Editing a nanobody against a UPF0033 domain protein

The starting design is a 118-residue nanobody (VHH) that the modelling cannot place on its target with any confidence. That target is a UPF0033 domain-containing protein from Synechococcales, possibly just one domain of it. All structures and binding effects here are calculated, and only experiments could confirm them.

Target: MSASWADGNPDAQLDLRGIACPLNFIRTKLALERLVPGQILQVDLDRGEPQQQVTQGLESAGHGVTCCDHPEQQGAVRLQVRCHGG

Starting nanobody: QVQLVETGGGLVQAGGSLRLSCATSGFNLDYSMLGWYRQAPGKERELVASIFAYFPPTYADSVKGRFTISRDNAKNTISLEMNSLKPDDTAVYYCNIIDYLRGGAENWGQGTQVTVSS

Folding the sequences together gives this model.
């Protein structure tokens, strides 16, 4: 059964809270290269500039991105990134 | 082995144009912050332009609208197109790469002189 990102069961997870741009984006790209198209990577990021810039970079690369509030931390967000296959 | 070599510097009259090129080897440019810096005599080295991945390039205010940074992954080159040159643009220009596949290691070229005469 493939993971559903609505259920919080991603194919891979990455916690980048406290990691600045562009290293946070680089690590996300590298994690996505280990996935196949349609798989989901969950990424935790600081809210604000890290959230905005990583999302922009991933969408520019063709990945699908959905952002939610982090379930445990007000200053953080959780991205669900659908791998495009790039 | 990594290498950065700048070319394209020289003497040009104010209002003229130059195109700097940085030949690179040993880098994956898609995983690197790529930049041009300059240093005039007696001044601090300053960022001129930088480019990373799919993000819009960043430019120093003093060069916006006149300079364009680009990269060519197939040729492993980083370029700086400089138009409407002014005497204040006179400096040694350096190519710079921050290599995120190697832990953020910073790499510099030897520099190329640009001299803009009035």
């Amino acid at each position: 059964m493939s993971a559903s990102w609505a259920d919080g069961n991603p194919d891979a997870q990455l916690d980048l809270r406290g990691i600045a741009c562009p290293l946070n984006f680089i690590r996300t790209k590298l994690a996505l290269e280990r996935l196949v198209p349609g798989q989901i990577l969950q990424v935790d990021l600081d809210r604000g500039e890290p959230q905005q810039q990583v999302t922009q970079g991933l969408e520019s690369a063709g990945h699908g991105v959905t952002c939610c509030d982090h379930p445990e931390q007000q200053g953080a967000v959780r991205l669900q990134v659908r791998c495009h296959g790039g | 082995q990594v290498q950065l070599v700048e070319t394209g510097g020289g003497l040009v009259q104010a209002g003229g144009s130059l195109r700097l090129s940085c030949a690179t080897s040993g880098f994956n440019l898609d995983y690197s912050m790529l930049g041009w810096y300059r240093q005039a005599p007696g001044k601090e080295r300053e960022l001129v332009a930088s480019i990373f991945a799919y993000f819009p390039p960043t430019y120093a205010d003093s060069v916006k609208g006149r300079f364009t940074i680009s990269r060519d992954n197939a040729k492993n080159t980083i370029s700086l197109e400089m138009n409407s040159l002014k005497p204040d643009d006179t400096a040694v220009y350096y190519c710079n790469i921050i290599d995120y596949l190697r832990g953020g290691a910073e790499n510099w070229g030897q520099g190329t002189q640009v001299t803009v005469s009035s």

Numbering is sequential along each chain, with no antibody scheme applied. Each mutant is built on and compared with the parent, meaning the best design so far.

1. With Y100L in place, predicted binding falls. This CDR3 edit trades an aromatic ring for a smaller aliphatic side chain. Neither version has a reliable pose, so no contact explains the drop, and Tyr100 stays.

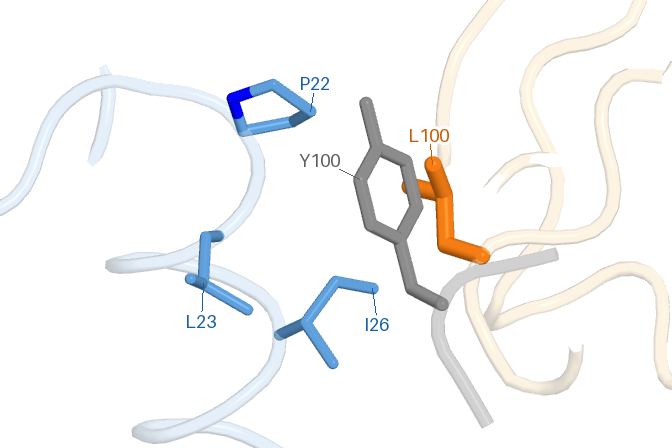
Y100L near target Pro22, Leu23 and Ile26, with the old side chain gray, the new one orange and target residues blue. These views use one predicted model apiece and draw its polar contacts as dashes; the description keeps to bonds found in a majority of the models.

2. The F52L mutant is predicted to outperform the parent by a wide margin. A credible pose appears, with Leu52 in CDR2 resting on target Pro22. Leucine keeps the position hydrophobic with less bulk, which may let the surrounding loops settle onto the target. This is the new parent.

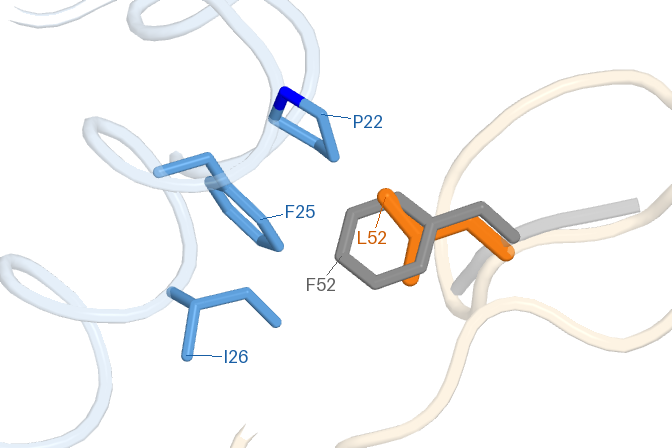
F52L with target Pro22, Phe25 and Ile26.

3. For Y54Q, computed binding is much lower. Tyr54 in CDR2 lies against target Phe25, Lys29, Gly57, Ser60 and Ala61, and its backbone hydrogen-bonds to target Ser60. With glutamine, the pose becomes uncertain. A narrow polar side chain probably cannot cover that surface as a broad ring does.

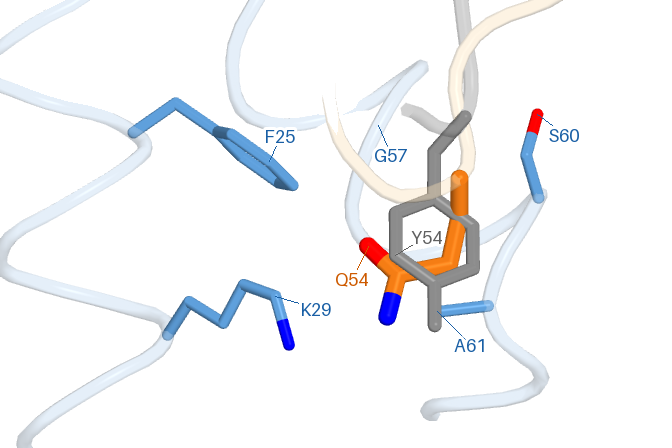
Y54Q among target Phe25, Lys29, Gly57, Ser60 and Ala61.

4. If we introduce Y31R and Y54H, the model gives much looser binding and no dependable pose. Tyr31 in CDR1 normally packs against target Ile26, Lys29, Leu30 and Glu33, hydrogen-bonding to the last. Arginine could suit that glutamate, but brings positive charge near the lysine. Histidine offers position 54 a smaller, more polar ring. Either edit could be responsible.

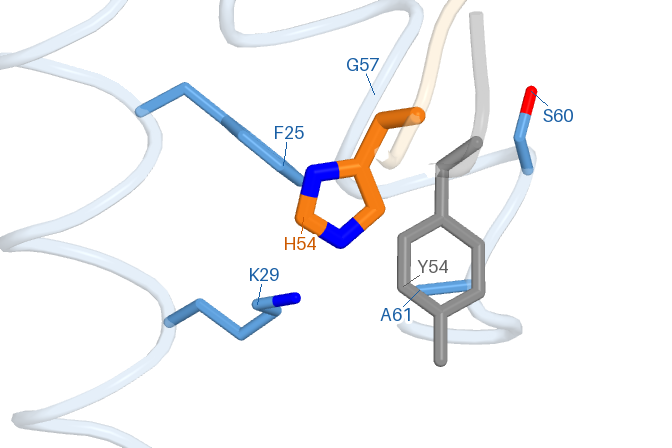
Y54H, overlaid on the parent's pose, with target Phe25, Lys29 and Ser60.

5. Binding-wise, the F55K variant is predicted to be badly impaired. Phe55 in CDR2 sits against target Phe25, Gln53, Gln56 and Gly57, whereas the lysine mutant cannot be placed reliably. A flexible, charged chain is likely a poor substitute for a flat ring on this uncharged patch.

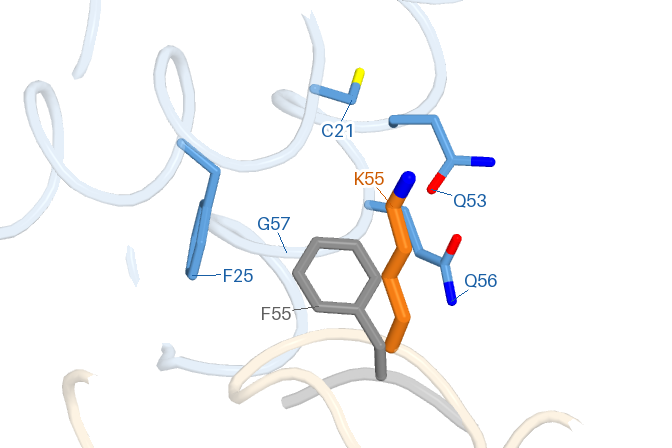
F55K, overlaid on the parent's pose, with target Phe25, Gln53, Gln56 and Gly57.

6. With L52W and F55Y in place, modelled binding falls sharply and the pose is no longer trustworthy. Tryptophan puts a large ring where Leu52 met target Pro22, while tyrosine adds only a hydroxyl to the ring beside target Phe25. Crowding at 52 would fit mutant 2, but the edits aren't separated here.

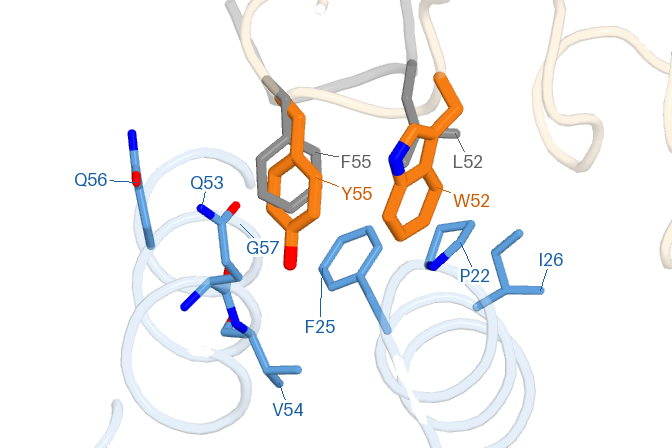
L52W and F55Y with target Pro22, Phe25, Ile26 and Gln53.

7. Y31F plus L101M is predicted to underperform the parent. Phe31 keeps the tyrosine's packing partners but has no hydroxyl to bond with target Glu33. In CDR3, Met101 touches target Leu30 as the leucine did. The binder's Tyr54 also loses its backbone bond to target Ser60. The missing hydrogen bonds are a plausible cause, though methionine may contribute.

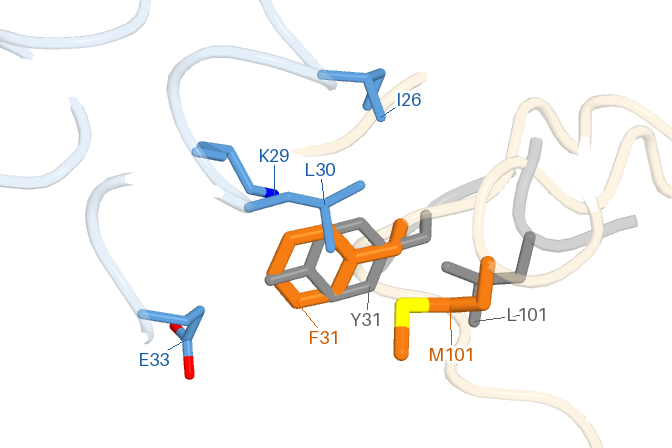
Y31F and L101M with target Ile26, Lys29, Leu30 and Glu33.

8. For F55Y with Y100E, expected binding is far lower, and no clear pose emerges. The parent's Tyr100 covers target Pro22 and Ile26, a nonpolar spot where a carboxylate would be costly to bury. That makes glutamate a suspect, although the extra hydroxyl on the binder's ring at 55 cannot be cleared on this evidence.

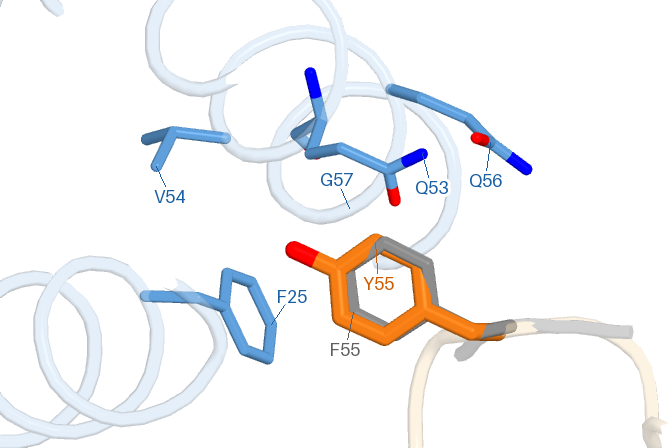
F55Y, overlaid on the parent's pose, with target Phe25, Gln53 and Gly57.

9. If we introduce M33Q and A53E, we see tighter predicted binding. In CDR1, Gln33 only grazes target Pro22, just as methionine did. In CDR2, Ala53 hardly reached target Phe25, while Glu53 forms a salt bridge with target Lys29. The charge pair is the likelier source of the gain, though the edits arrive together. Both carry forward.

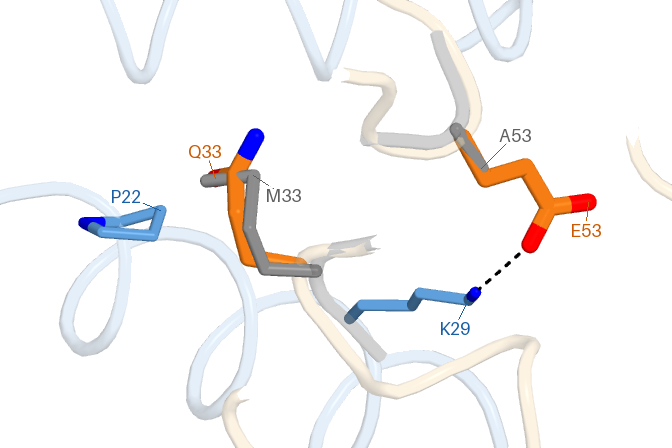
A53E and M33Q with target Pro22 and Lys29.

10. Binding-wise, Y31Q with Y100D is heavily impaired in the model, which finds no convincing pose. Two binder rings go at once: Tyr31 from target Lys29, Leu30 and Glu33, and Tyr100 from target Pro22, Leu23 and Ile26. Glutamine can still hydrogen-bond, but neither replacement offers much nonpolar surface, which may account for the loss.

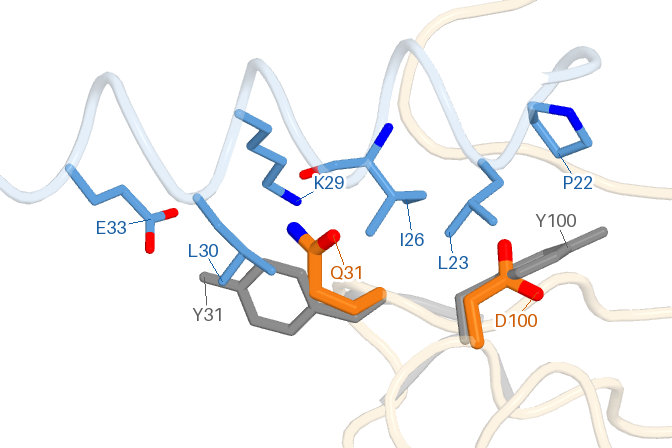
Y31Q and Y100D, overlaid on the parent's pose, with target Pro22, Leu23, Ile26, Leu30 and Glu33.

11. With L52P and F55L in place, predicted binding drops steeply and the placement becomes unreliable. Proline restricts the CDR2 backbone where Leu52 contacted target Pro22. Leucine at 55 stays hydrophobic but has no flat face to lay against target Phe25 and Gly57. Either change could unsettle the loop.

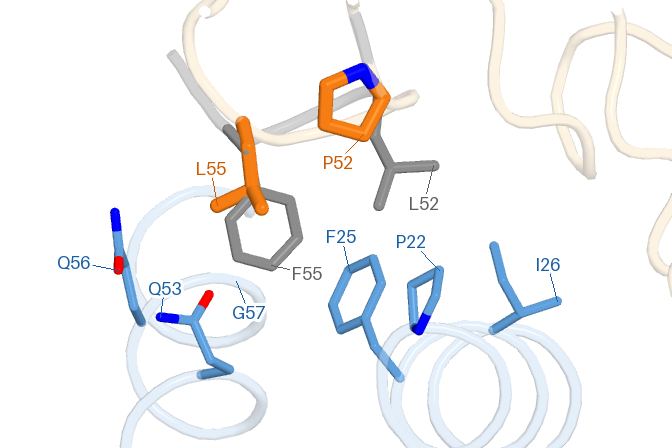
L52P and F55L, overlaid on the parent's pose, with target Pro22, Phe25 and Gly57.

12. D30E together with F55Y outperforms the parent in the prediction. Glu30 in CDR1 keeps the backbone hydrogen bond that aspartate made to target Lys29. Tyr55 retains the phenylalanine's packing and adds hydrogen bonds to the backbone of target Gln53 and Gly57. These plausibly drive the gain, though Glu30 may help. Tyrosine is evidently tolerated here, which points suspicion at its partner edits in mutants 6 and 8. Both edits join the parent.

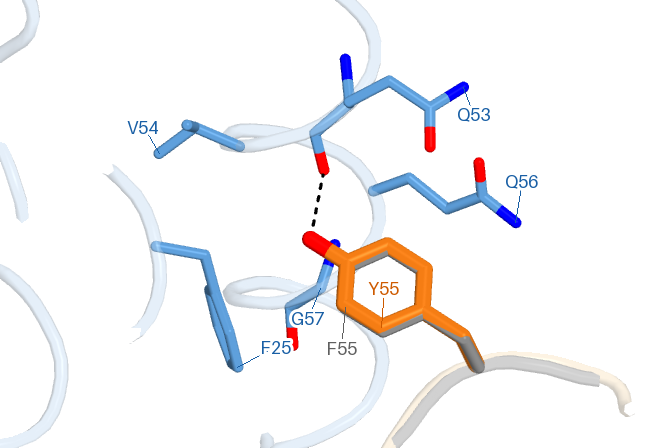
F55Y with target Phe25, Gln53, Gln56 and Gly57.

13. For Q33W with L101Y, modelled binding is much lower. Trp33 now packs against target Pro22, and Tyr101 still meets target Leu30. Elsewhere, the binder's Leu52 gains contact with target Ile26 while its Tyr31 loses it. The larger rings may be shifting the fit, but the contacts hardly explain so large a drop.

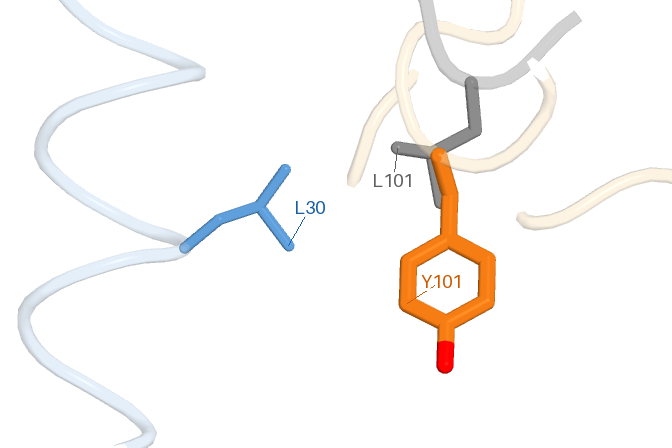
L101Y beside target Leu30.

14. If we introduce L52F and Y100F, computed binding is far looser. Phe52 reaches target Phe25 and Ile26 as well as Pro22, while Phe100 keeps target Pro22 and Ile26 but loses Leu23. The binder's Glu30 swaps its backbone bond to target Lys29 for a salt bridge. Its Tyr31 stops packing on target Glu33, and its Tyr54 loses the bond to target Ser60. Extra bulk at 52 may displace its neighbours, consistent with mutant 2, though the edit at 100 could also matter.

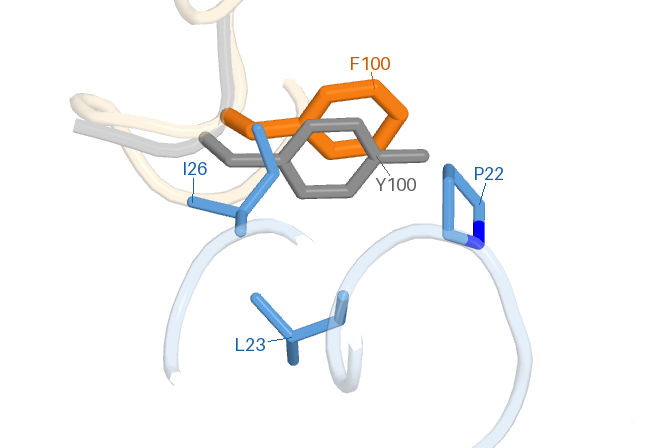
Y100F with target Pro22, Leu23 and Ile26.

15. Binding-wise, the E53A variant is predicted to be severely impaired. This isolates one half of mutant 9. Ala53 packs against target Phe25 but gives up the salt bridge to target Lys29. The binder's Glu30 pairs with that lysine instead, losing its backbone bond, and its Tyr54 loses both the packing on target Phe25 and the bond to target Ser60. Glu53 therefore seems to hold CDR2 in position as well as supplying charge.

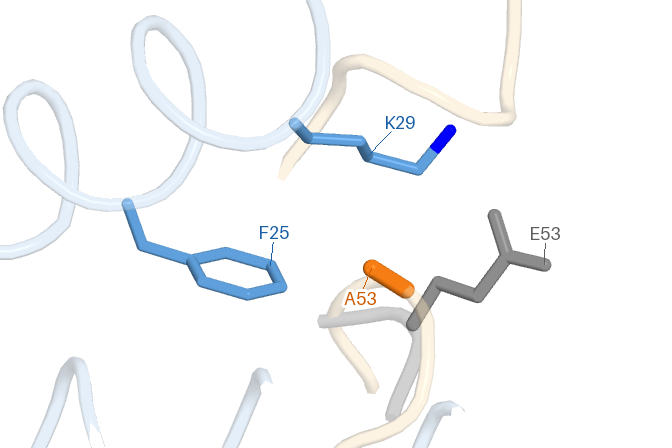
E53A with target Phe25 and Lys29.

16. With Y100I and L101Y in place, expected binding falls a long way, leaving no credible pose. CDR3 loses the ring covering target Pro22, Leu23 and Ile26 and gains one where leucine met target Leu30. Both replacements can make hydrophobic contacts, so shape is a likely problem, at either position or both.

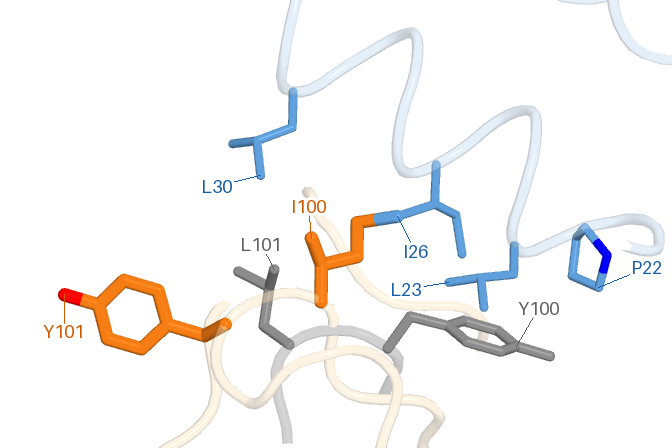
Y100I and L101Y with target Pro22, Leu23, Ile26 and Leu30.

17. The Y31L mutant is predicted to underperform the parent by far. Leu31 still touches target Ile26 and Lys29, but no longer reaches Leu30 or Glu33, and the hydrogen bond goes too. This site appears to need tyrosine's length and polar tip.

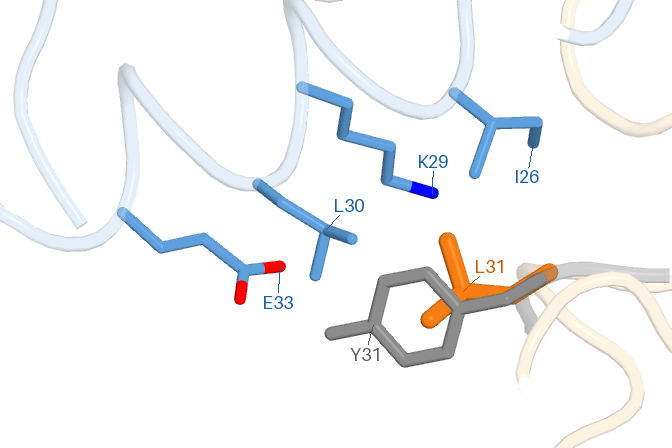
Y31L with target Ile26, Lys29, Leu30 and Glu33.

18. For L101W, predicted binding is much lower. Trp101 packs against target Leu30 just as Leu101 does, so the contacts don't explain the result. The bulky ring may simply fit CDR3 less well, and the parent stays.

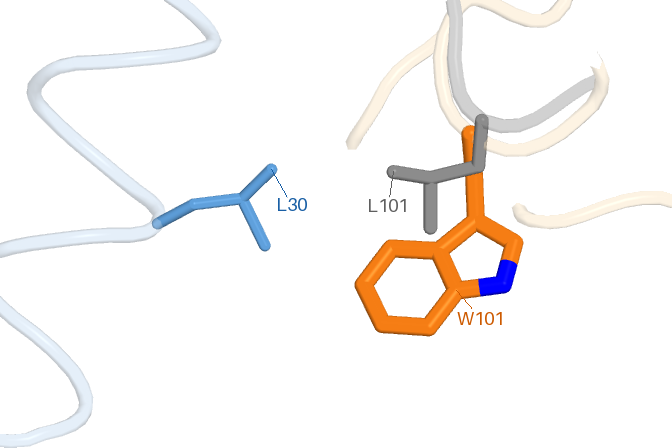
L101W beside target Leu30.

The best design overall is mutant 12, carrying D30E, M33Q, F52L, A53E and F55Y. Its predicted binding is far better than the start's, though confidence in the modelled interface is only moderate.

Final nanobody: QVQLVETGGGLVQAGGSLRLSCATSGFNLEYSQLGWYRQAPGKERELVASILEYYPPTYADSVKGRFTISRDNAKNTISLEMNSLKPDDTAVYYCNIIDYLRGGAENWGQGTQVTVSS

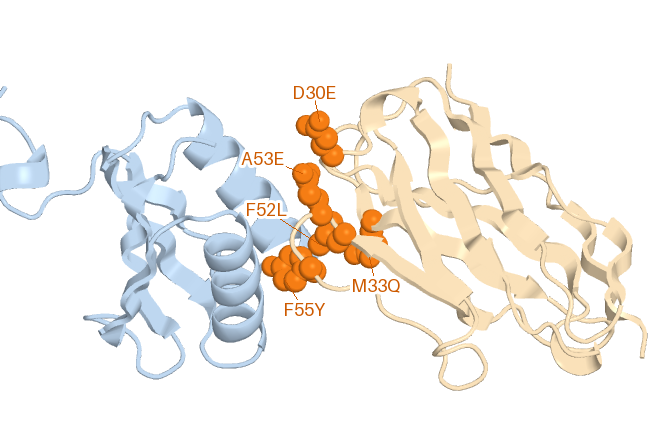
The final complex, with the target pale blue, the binder pale orange and side chains that differ from the start as orange spheres.

On this helical face of the target, the predictions favor three binder tyrosines with specific hydrogen bonds: Tyr31 spanning target Ile26 to Glu33, Tyr54 between target Phe25 and Ser60, and Tyr55 reaching the backbone of target Gln53 and Gly57. Another, Tyr100, covers the nonpolar patch of target Pro22, Leu23 and Ile26. Target Lys29 is best served by a glutamate at binder position 53, alongside a backbone bond from position 30. Leucine is favored at binder positions 52 and 101, against target Pro22 and Leu30 respectively.

The predictions argue against large rings at those two leucine sites, against dropping the charge at 53, and against replacing the interface tyrosines with aliphatic, charged or smaller polar side chains, although many of those swaps appear only in pairs.